# Shaping a minibinder for a Ramlibacter universal stress protein

The surface our binder covers, on a universal stress protein from Ramlibacter, centers on a β-strand near the target's C-terminus. Helices and loops on either side supply nonpolar side chains, many of them leucines, and lysine and arginine residues line the rim.

Target sequence: MYRRILVAVDGSDTSNKALVAALQLARDRDAQVLLLHCVDELLLLAAGGLGVGSAPERGSRVLEDAEAIAKAAGVRVDKRLVDMPAQRLGETVAEHARDWKADLVVIGSHGRRGLGRLLLGSGAEQILRLAPVPVLCVRREASL

Starting binder, 68 residues: MELRLIPEDGPRLTPSQAVRRAVELLEEAARADPEPKPPVVIFFDLDDDDLYRVYVSYRFDSLRRLRQ

Backbone model:
């Protein structure tokens, strides 16, 4: 069990922390790892893609950086870039987890401080709701 | 999005300890119900010292409350 690990990466610090945890787990269990990155060109432009390469190029860089982390950890990984997904993030992740026969999904979630609480991003929340398998979610507890 | 309170107690774990704890929780969940519904979620709550608090949610209803 836990031999096929799907890691949803987005290049953020929490995403990288989640990846490192998944790679350690994969080494310990001799597991296969799939790195998945979803690019929504419309959302990326709205979120501040101004003046920084095209959405596909930024998405490819996210996967390349994640693969470099995996190579440094001595773990074989496969990569999958989903450009302009027809479905929302959580549905896309769930579909790829089923298709690739993942038995664990690993994600990072940005936390934002507020009265000692962590915010769960809408993308991460949707993945948690829709995943067909157990999820390991790394969240950053921020200090003030 | 909805906030979820972080448990105030519990051990602060190194990354290696957190992974080992997560494996224990995942294997325990698999023994109890090989096809759990809703899915099991393991949270790693990372602090400023790069230490983790680890906990599990066994119910989808808990995740639904994150939005409210």
């Amino acid at each position: 069990m836990y031999r096929r690990i799907l890691v949803a990466v987005d290049g953020s610090d929490t995403s990288n922390k989640a990846l490192v945890a998944a790679l350690q787990l994969a080494r310990d269990r001799d597991a296969q790892v799939l790195l998945l990155h979803c690019v929504d060109e419309l959302l990326l432009l709205a979120a501040g893609g101004l003046g920084v390469g095209s959405a596909p190029e930024r998405g490819s860089r996210v996967l390349e950086d994640a693969e470099a982390i995996a190579k440094a950890a001595g773990v074989r990984v496969d990569k999958r870039l989903v450009d302009m997904p027809a479905q929302r993030l959580g549905e896309t992740v769930a579909e790829h987890a089923r298709d690739w026969k993942a038995d664990l999904v690993v994600i990072g979630s940005h936390g934002r401080r507020g009265l000692g609480r962590l915010l769960l991003g809408s993308g991460a929340e949707q993945i948690l709701r829709l995943a067909p398998v157990p999820v390991l979610c790394v969240r950053r507890e921020a200090s003030l | 999005m909805e906030l979820r309170l972080i448990p105030e107690d519990g051990p602060r774990l190194t990354p290696s300890q957190a992974v080992r704890r997560a494996v224990e929780l995942l294997e325990e969940a698999a023994r109890a119900d090989p096809e759990p519904k809703p899915p099991v979620v393991i949270f790693f709550d990372l602090d400023d010292d790069d230490l983790y608090r680890v906990y599990v949610s066994y119910r989808f209803d808990s995740l639904r409350r994150l939005r409210q």

The binder's second strand and the loop before it pair with that target strand, with Val40, Ile42, Phe44 and Leu46 making backbone hydrogen bonds along target Val135 to Glu141. The binder's first helix lies across target Tyr2, Ala21 and Leu25. Binder Glu27, Asp45 and Asp50 form salt bridges with target Arg29, Arg139 and Lys17, respectively.

All structures and effects on binding here are computed, not measured, and reflect how a structure predictor rates the interface. Each candidate adds swaps to the best design so far, called the template, and is compared with it. Residues belong to the binder unless marked as the target's.

## Candidate 1: L5M, A30V, I42A, L46F

Together, L5M, A30V, I42A and L46F are predicted to be deleterious. In the pairing strand, Ala42 keeps its backbone hydrogen bonds but no longer reaches target Leu136, while the larger Phe46 adds contacts with target Thr14, Val138 and Arg139. Val30 gives up target Met1, Leu26 loses target Pro134, and position 5 stays off the interface. The lost nonpolar packing may outweigh the gains. The starting design remains the template.

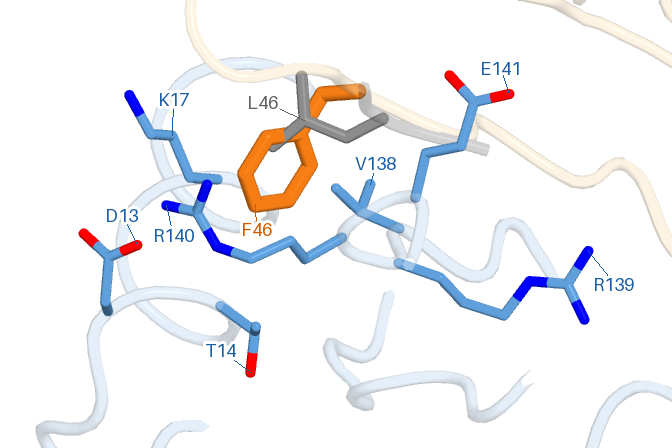
L46F is shown with the old side chain in gray, the new one in orange, and target residues including Thr14, Lys17 and Arg140 in blue. Each close-up shows one of several predicted models, with close polar atoms joined by dashes; the text goes by what most predictions agree on, which may be fewer bonds.

## Candidate 2: S16K, V41I

The pair S16K and V41I is predicted to be neutral. Lys16, in the first helix, only grazes target Gln24, as serine does. Ile41 rests against target Leu128 like valine, suggesting that either branched side chain suits this nonpolar spot. Pro39 gains target Pro132, Leu63 loses target Leu128, and neither swap is kept.

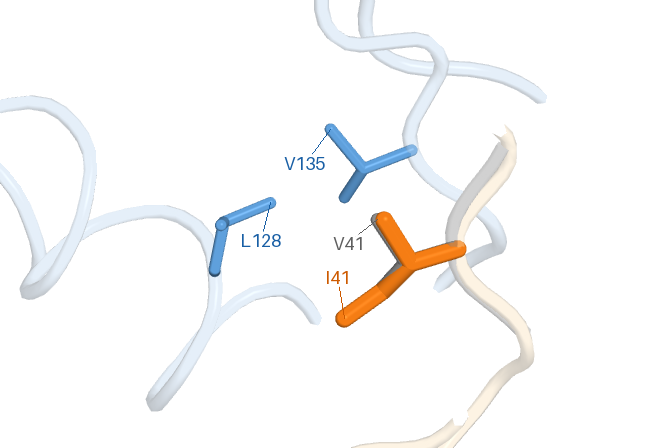
V41I is shown beside target Leu128 and Val135.

## Candidate 3: L3F, S62V

With L3F and S62V, the design comes out ahead in the prediction. In the first strand, Leu3's contact with target Leu119 disappears, and Phe3 finds no lasting partner. In the second helix, Val62 brushes target Leu120 and Leu128, where serine has no consistent contact, and Tyr52 now meets target Val138. Valine plausibly suits those leucines better, but these modest changes cannot tell us which swap matters. Both enter the template.

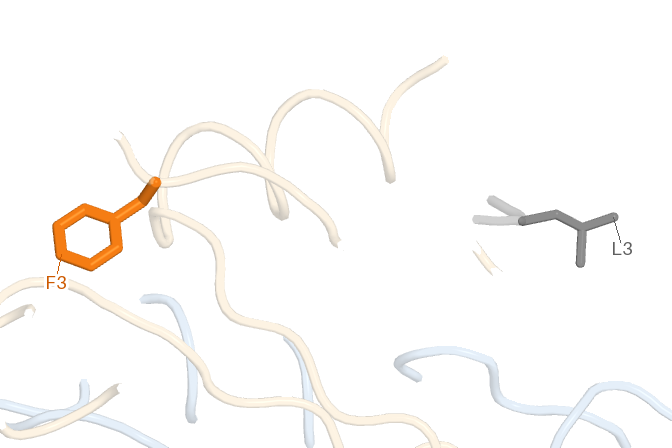
L3F is shown with the old binder laid onto the new pose and no target residue near enough to draw.

## Candidate 4: A30H, F44M

Swapping in A30H and F44M leaves the prediction essentially unchanged. His30 touches target Met1 as alanine does. Met44 preserves phenylalanine's strand pairing and its contacts with target Ala21, Leu136 and Val138, so an aromatic ring seems unnecessary there. Ser16 and Asp50 gain polar contacts while Leu46 and Arg59 lose hydrogen bonding. The template stays as it is.

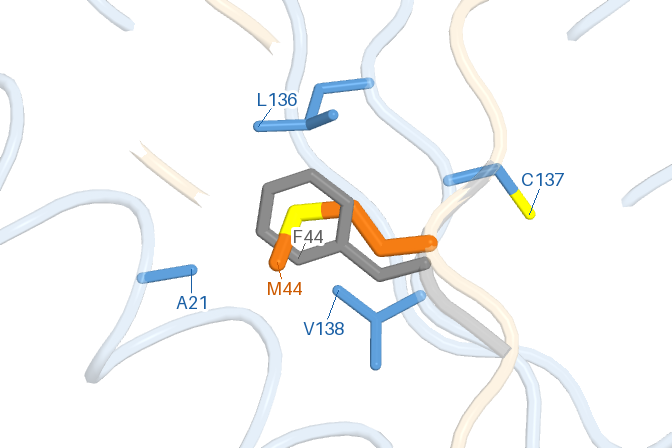
F44M is shown among target Ala21, Leu136, Cys137 and Val138.

## Candidate 5: V23F, P38W, D50Y, R67Y

For V23F, P38W, D50Y and R67Y, the predicted effect is strongly negative. Phe23 adds target Tyr2 to valine's contacts, but Tyr50 cannot replace the salt bridge from the third strand to target Lys17. Neither Trp38 nor Tyr67 engages the target. The binder shifts, and Leu46, Tyr52 and Arg59 lose packing. Extra bulk under the helix and the missing charge are both possible causes, and the swaps are dropped.

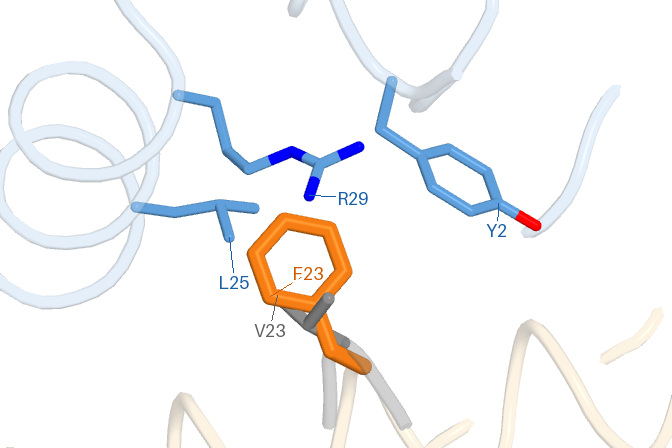
V23F is shown with target Tyr2, Leu25 and Arg29.

## Candidate 6: V19I, A30F, F43R, D47R

The combination V19I, A30F, F43R and D47R falls far behind in the prediction and is discarded. The binder cannot be placed reliably, so we can reason only from the template. There, Val19 sits against target Ala21, Gln24 and Leu25, and Phe43 against target Leu120, Cys137 and Arg139. Arginines at 43 and 47 would bring positive charge toward target Arg139 and Arg140, a plausible source of repulsion.

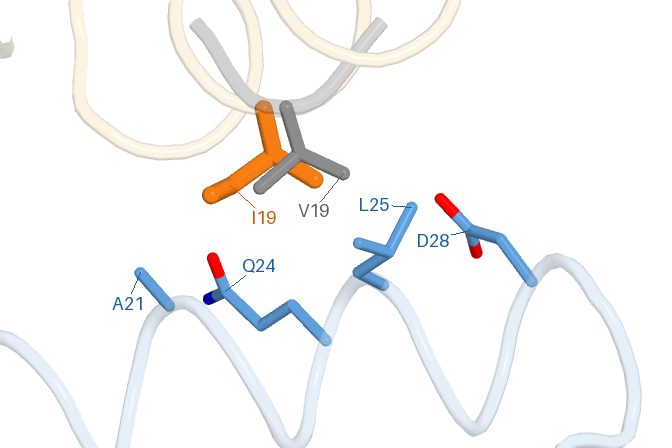
V19I is shown near target Ala21, Gln24 and Leu25.

## Candidate 7: S16R, P38K

S16R with P38K has a negative predicted effect. Arg16 skims target Gln24 much as serine does. Lys38 replaces a loop proline that is off the interface and just reaches target Arg129. Meanwhile Leu26 loses its backbone hydrogen bond to target Tyr2 and its contact with target Leu104. Losing proline's rigidity or adding positive charge may be responsible. Neither swap is retained.

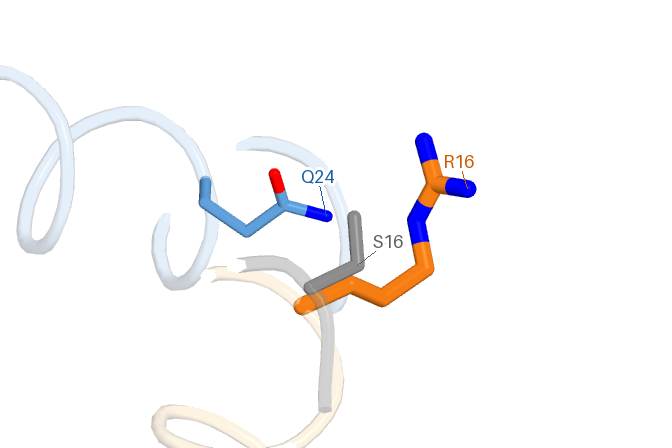
S16R is shown next to target Gln24.

## Candidate 8: L26R, F43L

L26R and F43L together are predicted to be highly deleterious, and no dependable binding arrangement emerges. In the template, Leu26 nestles against target Tyr2 and Leu104, probably a poor setting for a charge. Leucine at 43 stays nonpolar but offers less surface than phenylalanine to target Leu120, Cys137 and Arg139. Either swap could contribute, and the template stands.

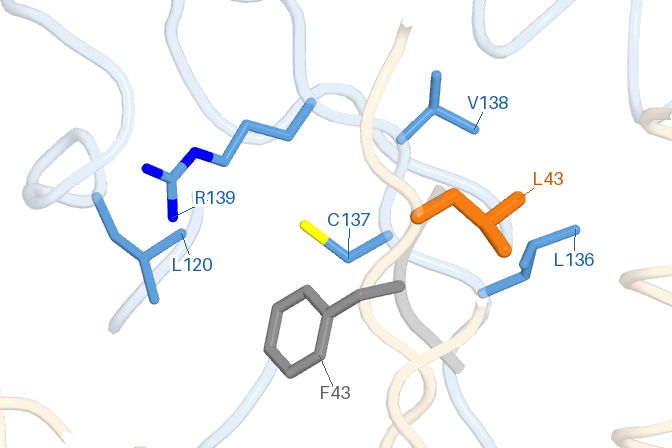
F43L is shown with target Leu120 and the strand from Leu136 to Arg139.

## Candidate 9: V19L, L26R, V40L, R67M

The design carrying V19L, L26R, V40L and R67M comes out far behind in the prediction and is set aside. Its position on the target is too uncertain to assign contacts. The leucines enlarge side chains that face target Ala21 and Pro134 in the template, while Met67 removes a positive charge near target Arg129. L26R is shared with candidate 8, which makes it a suspect, though it is not tested alone.

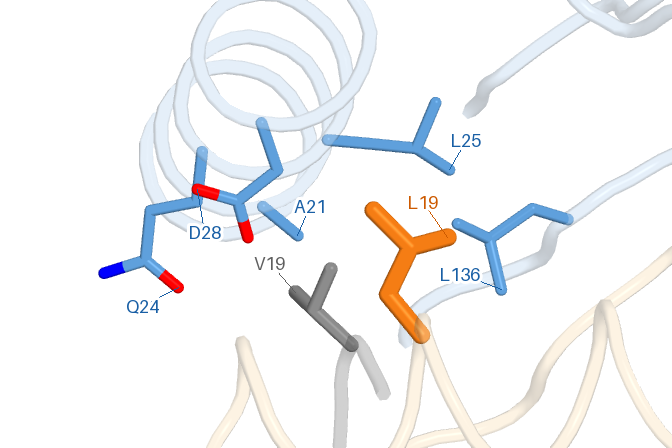
V19L is shown near target Ala21, Gln24 and Leu25, with the variant laid onto the earlier design's pose.

## Candidate 10: D47E, D50K

The predicted effect of D47E and D50K is large and negative. Glu47 gains a salt bridge with target Arg113, but reversing the charge at 50 removes the one with target Lys17. Arg53 also comes near the like-charged target Arg113, and Leu46 loses its backbone bond to target Glu141. As in candidate 5, the result suggests that an acid at 50 suits this basic rim. Both aspartates stay.

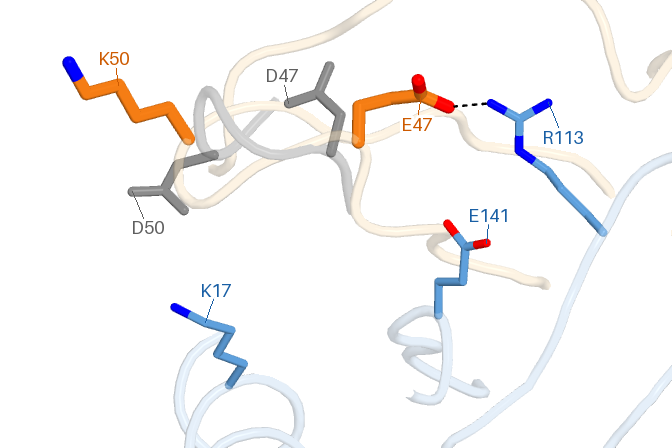
D47E and D50K are shown with target Lys17, Arg113 and Glu141.

## Candidate 11: F44D, V62L

F44D plus V62L is predicted to be strongly deleterious. Asp44 abandons both the strand pairing and the patch formed by target Ala21, Leu136 and Val138, instead making salt bridges with target Arg113 and Arg139. The binder slides so that Pro39 replaces Val40 opposite target Val135, and Leu62 loses valine's light contacts. The new salt bridges apparently cannot compensate for the lost fit, and the pair is rejected.

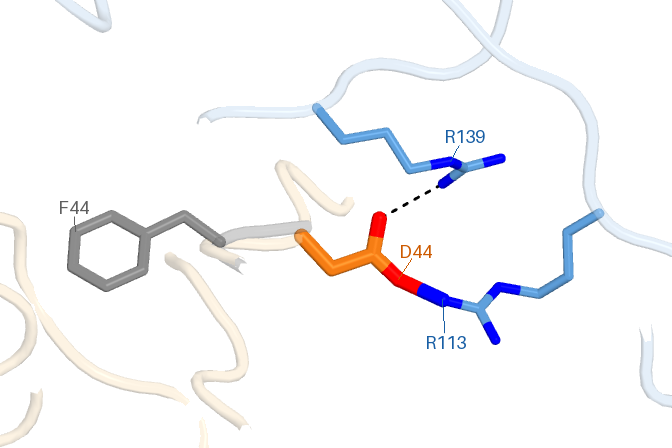
F44D is shown with target Arg113 and Arg139, the old binder laid onto the new pose.

## Candidate 12: D45E, R59L

Introducing D45E and R59L puts the design far behind in the prediction. Glu45 keeps the salt bridge with target Arg139, but its longer side chain approaches the negative target Glu141. In the third strand, Leu59 loses arginine's hydrogen bonds to the backbone of target Leu128 and Ala131, which a leucine side chain cannot make. Repulsion, lost bonds or both may explain the result. The template is unchanged.

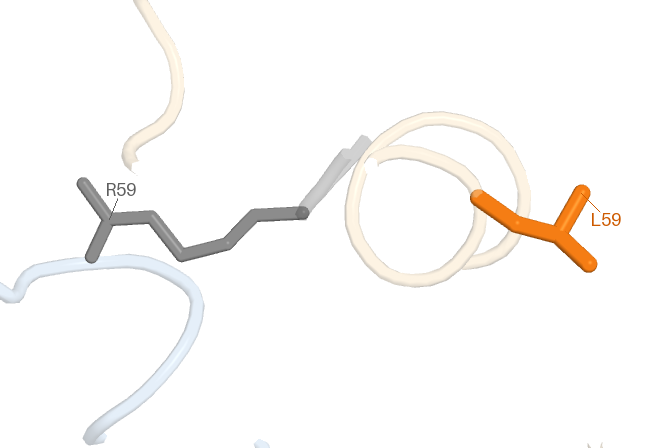
R59L is shown with the old binder laid onto the new pose and no target residue within drawing distance.

## Candidate 13: E27S, K37W, L46N, R53L

E27S, K37W, L46N and R53L have a sharply negative predicted effect, leaving the binder's placement unresolved. Serine removes the charge that pairs with target Arg29, and asparagine puts a polar amide where Leu46 lies along target Lys17 and Arg140. Lys37 and Arg53 have little or no contact in the template, so the other two swaps seem likelier causes. None is carried forward.

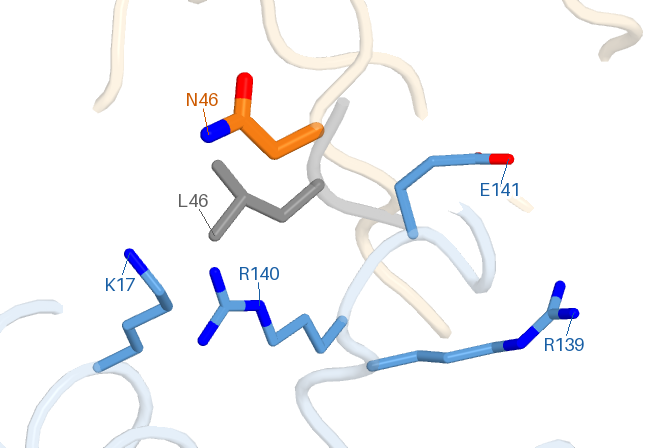
L46N is shown beside target Lys17, Arg139, Arg140 and Glu141.

## Candidate 14: L26Q, V41L, I42G, L46I

As a set, L26Q, V41L, I42G and L46I are predicted to be very deleterious, and they are not adopted. There is no trustworthy complex to inspect. Glycine removes the side chain that covers target Leu136 and tends to destabilize β-strands, while glutamine makes the position facing target Tyr2 and Leu104 polar. The strand swaps at 41 and 46 are chemically milder but cannot be cleared.

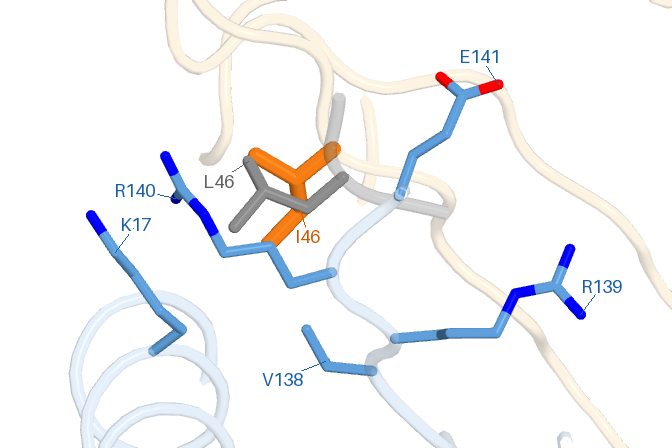
L46I is shown with target Lys17 and Val138 through Glu141.

## Candidate 15: F44K, R53E

With F44K and R53E, the candidate trails the template by a wide margin in the prediction. Lys44 leaves the nonpolar patch for a salt bridge with target Glu141, and Glu53 loses arginine's faint contact with that residue. The strand pairing slips, with Val41 replacing Val40 opposite target Val135. Both charges tried at 44 accompany a displaced binder, suggesting that this site needs a hydrophobic side chain. We keep the template.

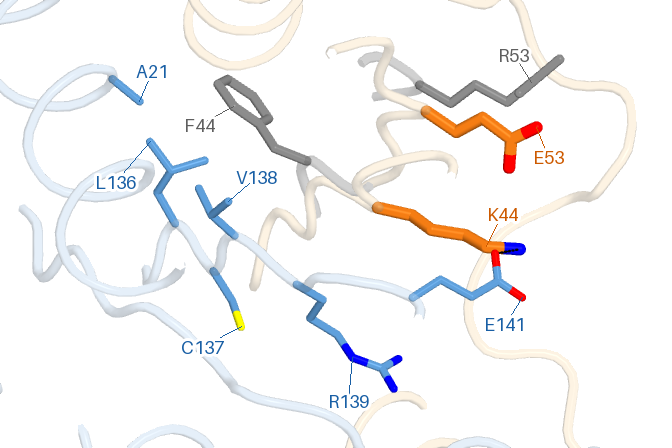
F44K and R53E are shown with target residues including Ala21, Leu136, Val138 and Glu141.

## Candidate 16: V40Y, I42A, L46M, D48E

The predicted effect of V40Y, I42A, L46M and D48E is strongly negative. Met46 reproduces leucine's contacts, but Tyr40 loses target Pro134, Ala42 loses target Leu136, and Glu48 no longer grazes target Arg140. Leu26 also loses contacts. The backbone bonds at 40, 42 and 46 all survive, so strand pairing alone appears insufficient, echoing I42A in candidate 1. These swaps are dropped.

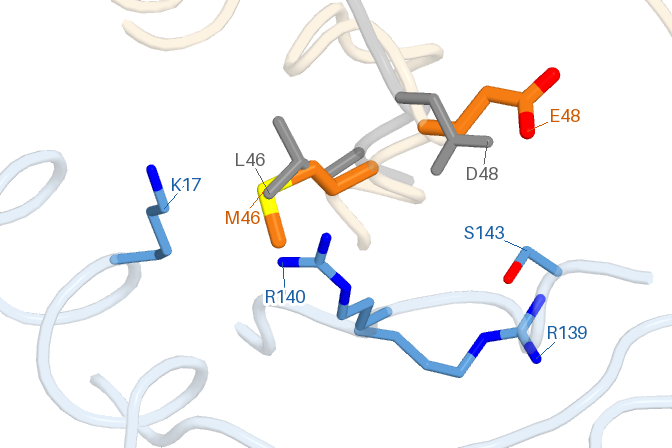
L46M and D48E are shown near target Lys17, Arg139, Arg140 and Ser143.

## Candidate 17: M1L, E8R, F44M, S57A

Together, M1L, E8R, F44M and S57A are predicted to be beneficial. At the N-terminus, Leu1 leans against target Glu125, whereas methionine has no lasting contact. Met44 again matches phenylalanine's contacts, and positions 8 and 57 stay off the interface. Ser16 gains hydrogen bonds to target Gln24, although Leu26, Tyr52 and Arg59 lose interactions. F44M also appears in neutral candidate 4, and no single swap can be credited here. All four join the template.

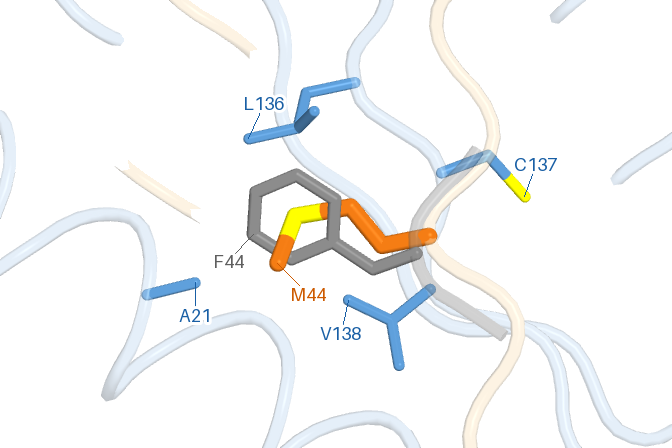
F44M is shown against target Ala21 and Leu136 through Val138.

## Candidate 18: V23L, P38K

The pair V23L and P38K comes out behind in the prediction. Leu23 keeps target Leu25 and extends to target Arg29, while Lys38, like proline, has no regular partner. Leu26 regains its hydrogen bond to target Tyr2, but Ser16 loses those to target Gln24. P38K also features in candidate 7, hinting that proline helps shape the loop. Neither swap is kept.

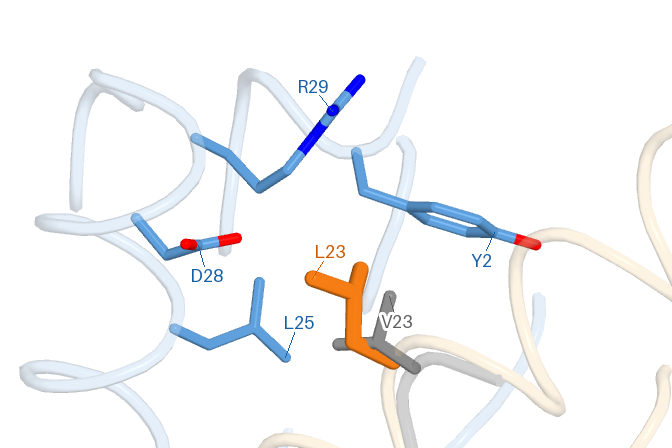
V23L is shown with target Tyr2, Leu25, Asp28 and Arg29.

## Candidate 19: S16Y, P39L, V40M, M44I

Combining S16Y, P39L, V40M and M44I is predicted to be highly deleterious. Tyr16 touches target Gln24 without serine's hydrogen bonds. In the loop, Leu39 loses target Pro132 and Met40 loses target Pro134. Ile44 keeps the strand pairing but misses target Ala21, so reach may matter there as well as hydrophobicity. Leu1, Phe3 and Phe43 also lose contacts, while the second helix gains some. The template is retained.

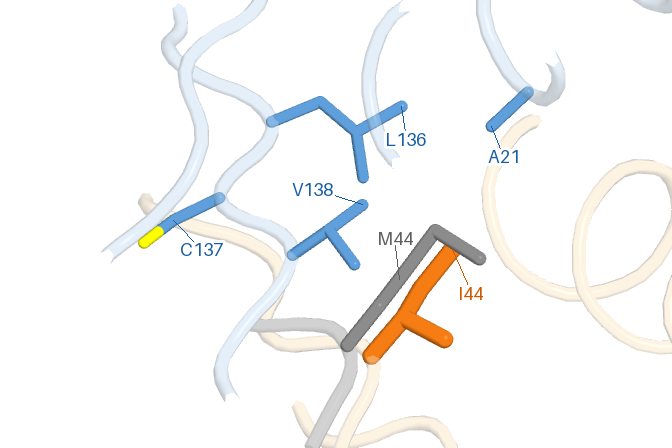
M44I is shown among target Ala21, Leu136, Cys137 and Val138.

## The resulting design

The best design is candidate 17, which comes out far ahead of the start in the prediction and has a confidently modelled interface. It carries L3F and S62V from candidate 3, plus M1L, E8R, F44M and S57A. In this complex Phe3 rests on target Leu128, and Asp50 pairs with target Arg140.

Final sequence: LEFRLIPRDGPRLTPSQAVRRAVELLEEAARADPEPKPPVVIFMDLDDDDLYRVYVAYRFDVLRRLRQ

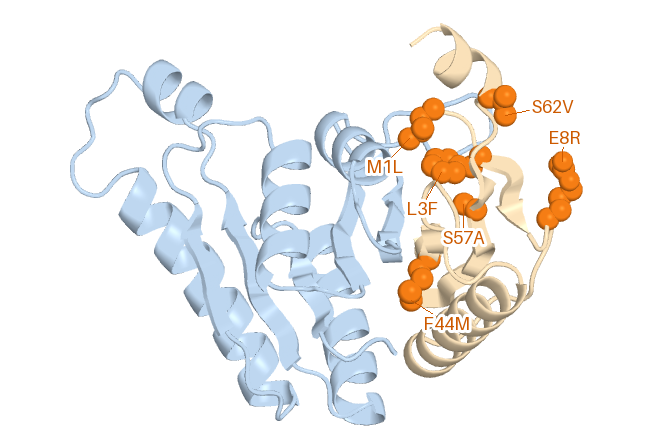
The whole final complex is shown with the target in pale blue, the binder in pale orange, and side chains that differ from the start as orange spheres.

## What this target wants from a binder

The predictions favor a strand that pairs with target Val135 through Arg139 and also covers the surrounding nonpolar surface. That means valine at 40, valine or isoleucine at 41, isoleucine at 42, phenylalanine at 43 and leucine at 46. Position 44 suits phenylalanine or methionine, both hydrophobic and long enough to reach target Ala21.

Beside the strand, they favor nonpolar Val19, Val23 and Leu26 on the first helix, a small hydrogen-bonding Ser16, and prolines at 38 and 39. Acids at 27, 45 and 50 complement the target's basic rim, and nonpolar swaps at 1, 3 and 62 accompany the predicted gains.

The predictions disfavor charges at 26, 43 or 44, alanine or glycine at 42, larger residues at 40, and loss of the acid at 50. Because every candidate combines swaps, these preferences are inferences, best supported where a pattern recurs.